# Designing a minibinder for an ABM domain-containing protein

The target is an ABM domain-containing protein from the Terrabacteria group.

Target sequence: MYARVTVLEIDTTRVSVDAALETYLEKALPELRKQNGYEGIYMLSTPEGRGLVMTLWSTAEAADVSSPVGFYADVLSEFVTVFKAPPGRECYQVRFADVPAPTGA

Starting binder: HSEEEEEERERLKEEIRRAIEWAERLLEAIADEDSPEARRKRRFLENLLEFLRVLLAKGDKIDVDHLRELVRYARRKIREAARQ

Folding the sequences together gives this model.
């Protein structure tokens, strides 16, 4: 399992953290879920607008596709007016995960 | 003054175009390298290029003070990558 991690900072004087999250869930997540090899997402933030989006993928190729052409540009187009800095992006192999399942799924 | 802001915005757009060309040349310089460091640098530059292309396309919709800060930040990151 592989992770694509995007580290970002939003300007909370221009948009709230909650509003930015809502926009991402509405605009980006549906397209992410359609991509081959998609296995999940964690979205983390601080009140100051620092964010981390970790998407999980079955293969390195799926994670490293650098997002399908156009997907990242479309997401950027929604947020470029409120970013404090260019987002950082990196790919990782998941070496260990311990996530308690509520239902043992 | 909106005229002064429009002039600065056009200068900033030219800086973005030059930054795109600079990052593209850096990518070309490492095109045949296959080290872990080259792969990370390539990913970093490709990500920054995509940001710059969107920034250029949306340059008229971004506050000029904000655009200036983003351009300064992006150019600094390219410069850091060039020194690696």
């Amino acid at each position: 399992m592989y992770a694509r991690v995007t580290v970002l900072e939003i300007d909370t004087t221009r948009v709230s953290v909650d509003a930015a999250l809502e926009t991402y869930l509405e605009k980006a997540l549906p397209e992410l879920r359609k991509q081959n090899g998609y296995e999940g997402i964690y979205m983390l933030s601080t009140p100051e607008g620092r964010g981390l989006v970790m998407t999980l993928w079955s293969t390195a190729e799926a994670a490293d596709v650098s997002s399908p052409v156009g997907f990242y540009a479309d997401v950027l187009s929604e947020f470029v007016t409120v970013f404090k800095a260019p987002p950082g992006r990196e790919c990782y192999q998941v070496r260990f995960a311990d996530v308690p399942a509520p239902t043992g799924a | 003054h909106s005229e002064e802001e429009e002039e600065e915005r056009e200068r900033l757009k030219e800086e973005i175009r030059r930054a795109i060309e600079w990052a593209e040349r850096l990518l070309e310089a490492i095109a045949d390298e296959d080290s872990p460091e080259a792969r990370r640098k390539r990913r970093f530059l490709e990500n920054l290029l995509e940001f710059l292309r969107v920034l250029l396309a949306k340059g008229d919709k971004i506050d000029v003070d904000h655009l200036r800060e983003l351009v300064r930040y992006a150019r600094r990151k390219i410069r850091e990558a060039a020194r690696q």

Every structure and binding outcome here is a computed prediction, not a measurement.

## The middle of helix 2

Step 1 puts E50F+Y73R into the starting binder, our initial reference, and the predicted binding verdict is unfavorable. In the reference, E50 on helix 2 rests against the target's Y72, and Y73 on helix 3 lies over the target's A85 and P86. The variant cannot be placed reliably. Either the bulky ring at 50 or the charge beside a nonpolar patch could be responsible.

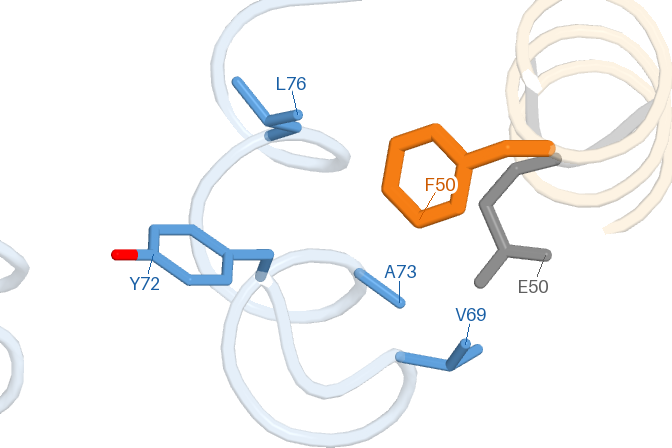
E50F near target V69, Y72, A73 and L76, with the old side chain gray, the new one orange and target residues blue. Only one of the repeated predictions is pictured each time, with dashes for its possible hydrogen bonds; only those that persist from model to model count as bonds in the text.

Step 2, F51W+L55V, is predicted to fall below the reference. The binder's F51 sits among target L76, V80, P86 and P87, while its neighbor L55 touches V80. No dependable binding mode emerges for the variant. Tryptophan may be too large for that hydrophobic site, or valine, shorter and less suited to helices, may support it poorly.

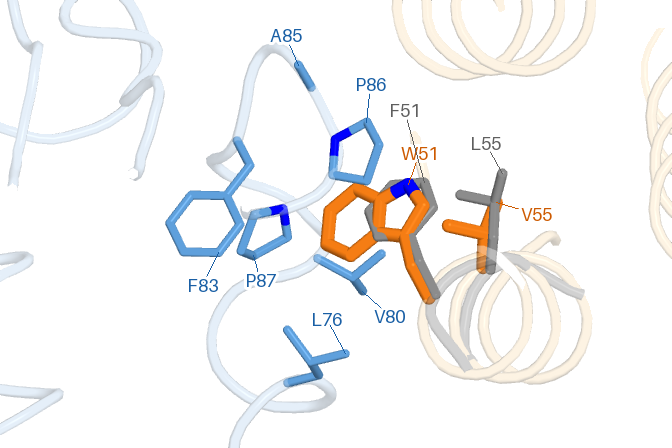
F51W+L55V with target L76, V80, P86 and P87.

In step 3, the E50Y variant has a weaker predicted hold on the target. Stacking a tyrosine on the target's Y72 sounds reasonable, but the glutamate's contact gives way to an uncertain pose. Together with step 1, this suggests that a large aromatic ring fits badly at 50.

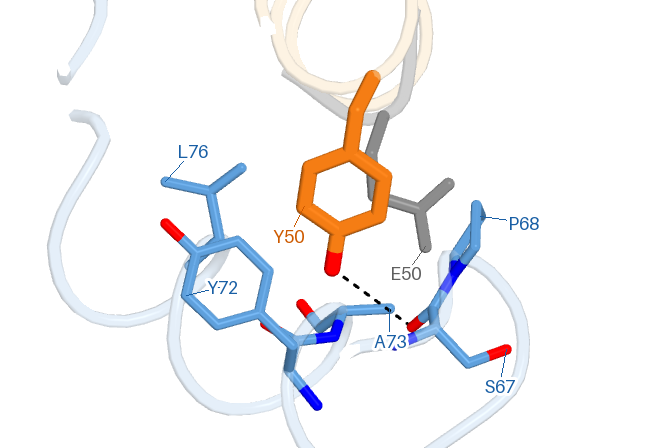
E50Y beside target Y72, A73 and L76.

## Around the loop between helices 2 and 3

With K61E in step 4, the target is expected to find the binder an essentially unchanged partner. Lysine and glutamate at this end of helix 2 both merely graze the target's T81, which probably explains why reversing the charge matters so little. The mutation is not kept.

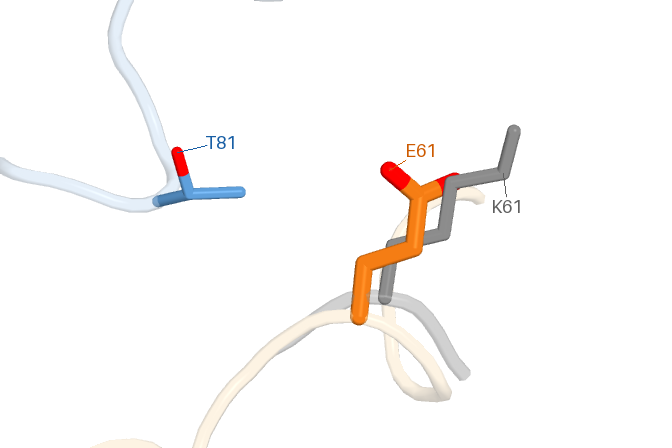
K61E next to target T81.

Looking at L70F in step 5, the prediction is unfavorable. L70 on the binder's helix 3 lies against the target's A85, and with phenylalanine the model no longer settles on a pose. The chemistry is still hydrophobic, so shape is the likelier problem: a rigid ring may not fit against this target loop.

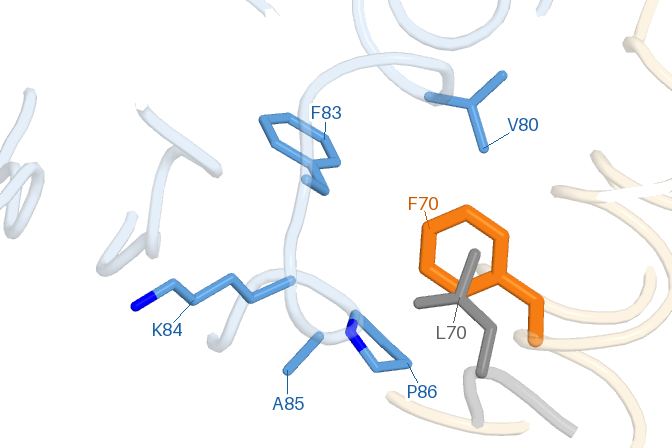
L70F near target K84, A85 and P86.

Step 6, E50I+I62L, comes out above the reference in predicted binding. I50 keeps the contact with the target's Y72, now through a compact, uncharged side chain that plausibly suits an aromatic face better. In the binder's loop, L62 retains target T81 but gives up V80. The binder's N47 also loses its hydrogen bond to the backbone of target P87. The gain belongs to the pair, which becomes the new reference.

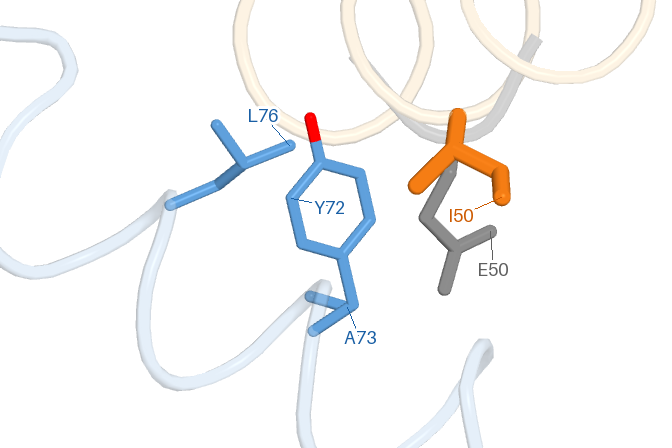
E50I with target Y72, A73 and L76.

In the L62A variant of step 7, the modelled hold is about the same. Alanine hardly reaches the target's T81, where leucine made proper contact, but the binder's L55 closes in on target V80 and its D63 on target R14. Those adjustments may compensate, or position 62 may simply contribute little. L62 stays.

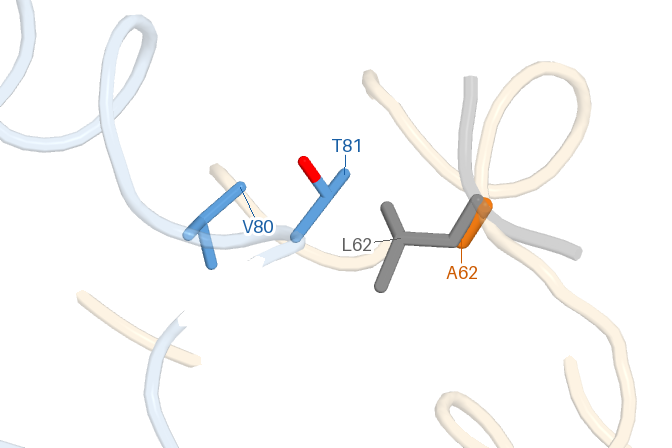
L62A beside target V80 and T81.

## The surfaces facing target V80 and P86

If L48Y+L55E goes in, as in step 8, the predicted result is a much looser partner. On helix 2 of the reference, L48 rests on the target's P86 and L55 just brushes its V80. The variant has no trustworthy placement. Added bulk by the proline and a carboxylate near the valine are both plausible liabilities, and this step cannot separate them.

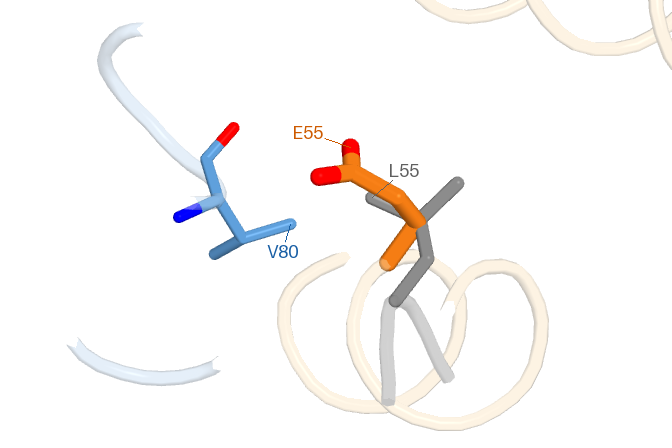
L55E near target V80.

For K77Q, step 9, the computed verdict is favorable, and the mutation joins the reference. K77 on the binder's helix 3 has no lasting contact with the target, whereas glutamine lightly touches target P86. The binder's R43 also picks up target V65. A neutral amide may sit more comfortably beside proline than a charge does, though such modest contacts only partly explain the gain.

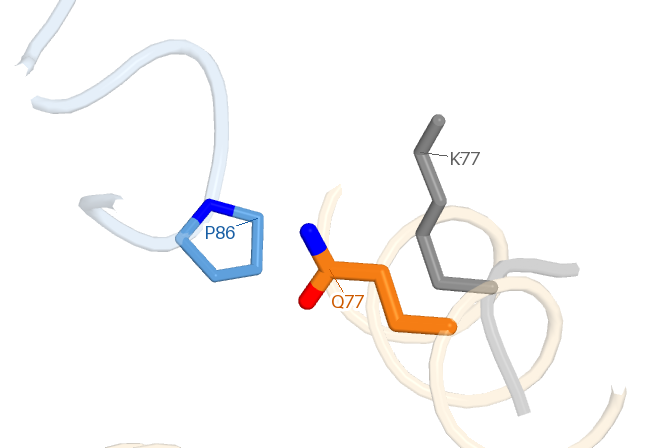
K77Q beside target P86.

Step 10, F51Y+Y73L, is predicted to be level with the reference and is not carried forward. The binder's Y51 meets the same target residues as phenylalanine (L76, V80, P86 and P87), and its L73 covers target A85 and P86 as tyrosine did. Binder L48 slips off P86 with no net cost. Apparently 51 can accommodate a hydroxyl in this combination, and 73 need not be aromatic.

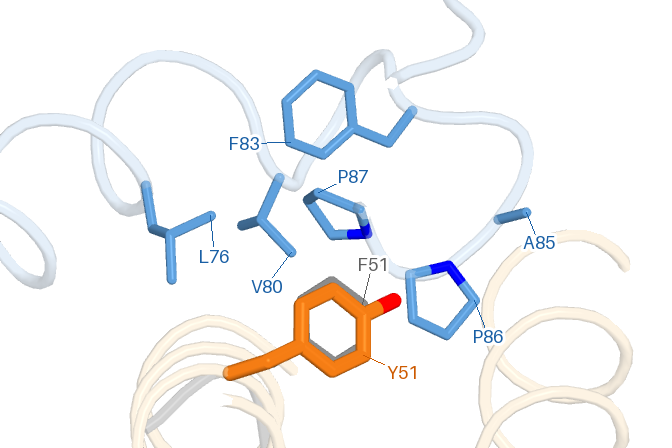
F51Y among target L76, V80, P86 and P87.

## Target R14 and the loop from T81 to A85

In step 11, the R39E+D63P variant has a weaker computed hold. Position 39 on helix 2 makes no sustained target contact with either side chain. The binder's D63, however, forms a salt bridge with target R14, which proline only skims, and binder H66 loses touch with target V82. Removing the charge pair and stiffening the loop is the more obvious explanation, but R39E may contribute.

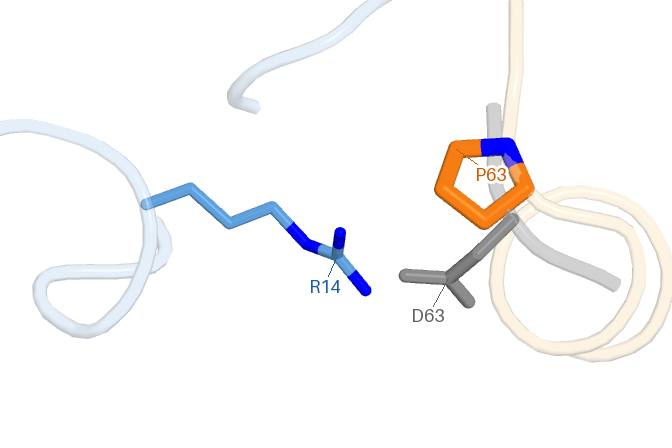
D63P next to target R14.

With K58F+H66S in step 12, the target is predicted to find a far looser partner, and the pose becomes unreliable. K58 on helix 2 normally lies across target S77 and V80. H66 on helix 3 nestles against target R14, T81 and V82 and hydrogen-bonds to the backbone of F83. Serine is probably too short to do the same, while phenylalanine lacks the flexibility of the lysine it replaces.

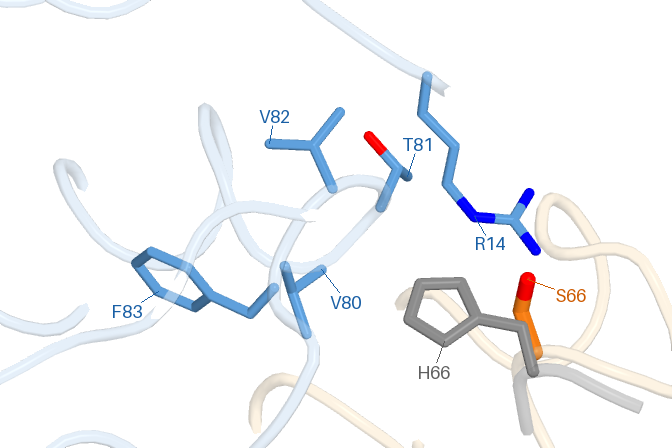
H66S, laid onto the earlier design's pose, with target R14, T81, V82 and F83.

Looking at I50Y+H66Y in step 13, the predicted verdict is strongly unfavorable. The reference's I50 by now touches target V69 and A73 as well as Y72, and H66 holds its backbone hydrogen bond to target F83. The double mutant yields no convincing complex. Tyrosine at 50 already fared badly in step 3, so H66Y cannot take all the blame, although its hydroxyl would sit well beyond histidine's bonding nitrogens.

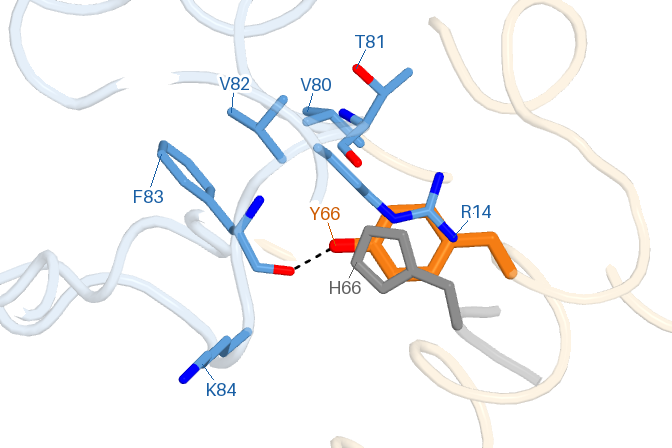
H66Y near target R14, T81, V82 and F83.

Step 14, R43K+L70G, lands far below the reference in the prediction, with its position on the target unresolved. The binder's R43 had been touching target V65, and its L70 target K84 and A85. Lysine preserves the charge, whereas glycine removes the side chain and tends to destabilize a helix. That makes L70G the likelier culprit, though it is not tested alone.

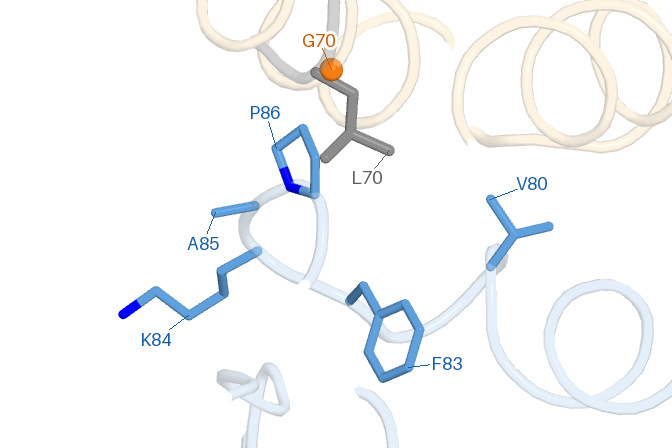
L70G, laid onto the earlier design's pose, with target K84, A85 and P86.

In the H66F+L70Y variant of step 15, the expected hold is much weaker, and again no pose is credible. Phenylalanine cannot make histidine's side-chain hydrogen bond to the backbone of target F83. Tyrosine puts a ring where leucine met target K84 and A85, echoing step 5. These binder positions are a helical turn apart, so the larger side chains may also crowd each other.

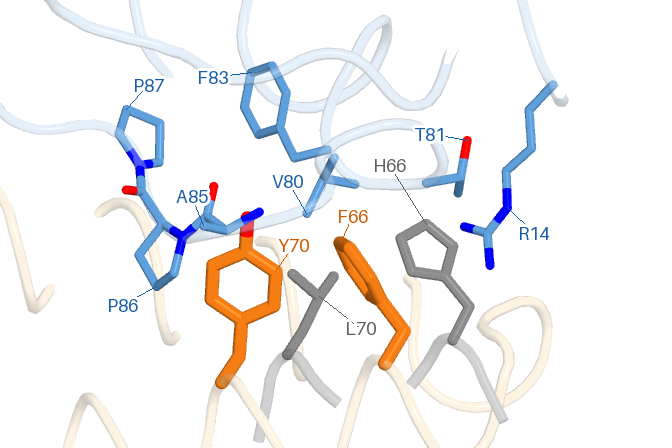
H66F+L70Y with target R14, T81, F83 and A85.

## Both sides of target P86

If L48S+F51Y is introduced, as in step 16, the binder is predicted to be a looser partner. Y51 keeps phenylalanine's contacts, but S48 no longer reaches the target's P86. The binder's V54 also parts from target S77, and its H66 from target V82. Since F51Y was tolerated in step 10, suspicion falls on serine. That step also lost the contact between 48 and P86, however, so leucine's role may include supporting the helix.

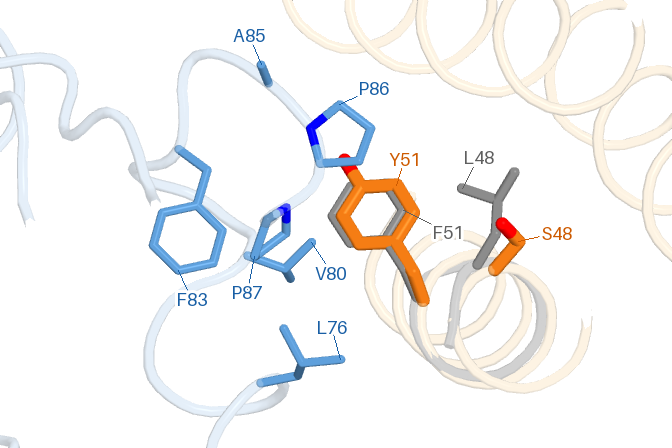
F51Y+L48S with target L76, V80, P86 and P87.

For E46K+Y73I in step 17, the predicted verdict is favorable, and both mutations are kept. On helix 2, E46 barely reaches the target's S66, and lysine makes no persistent contact. On helix 3, I73 covers target A85 and P86 just as tyrosine did. Isoleucine may fit this small nonpolar patch more neatly, or the charge reversal may help at a distance. The contacts do not decide between them.

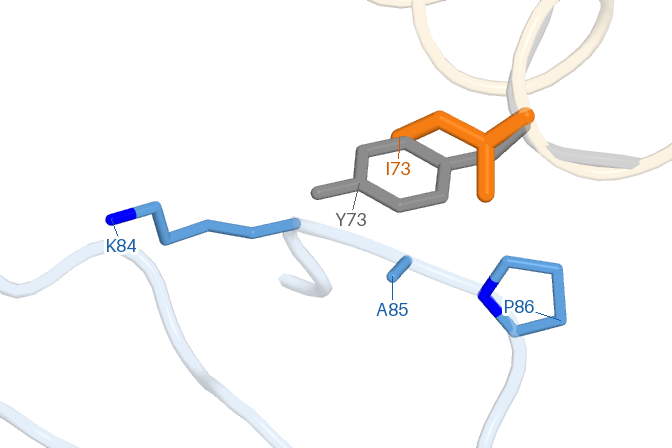
Y73I against target K84, A85 and P86.

## The resulting interface

The best design overall carries E46K+E50I+I62L+Y73I+K77Q. It is predicted to bind far better than the starting binder, with a confidently modelled interface.

Final binder: HSEEEEEERERLKEEIRRAIEWAERLLEAIADEDSPEARRKRRFLKNLLIFLRVLLAKGDKLDVDHLRELVRIARRQIREAARQ

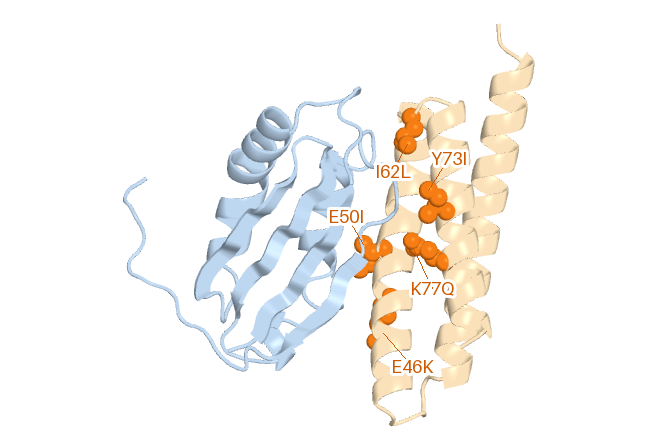
The final complex, with the target pale blue, the binder pale orange and the side chains that differ from the start as orange spheres.

The predictions favor a hydrophobic face with closely matched side-chain sizes. On the binder's helix 2, F51 sits among target L76, V80, P86 and P87, flanked by L48 and V54. Position 50 suits a compact aliphatic residue such as isoleucine against target V69, Y72 and A73. On helix 3, L70 and I73 cover the target's K84 to P86 stretch, with neutral Q77 beside P86.

Around that face, the favored design keeps H66 hydrogen-bonded to the backbone of target T81 and F83, D63 paired with target R14, N47 hydrogen-bonded to target R89, and K58 lying over target S77 and V80. Binder positions 61 and 62 look forgiving.

The clearest thing to avoid is an aromatic ring at binder position 50 or 70, since each lowers predicted binding as a single mutation. On less direct evidence from paired mutations, the predictions also disfavor replacing H66, D63 or L48, tryptophan at 51, an acid at 55, glycine at 70 and arginine at 73.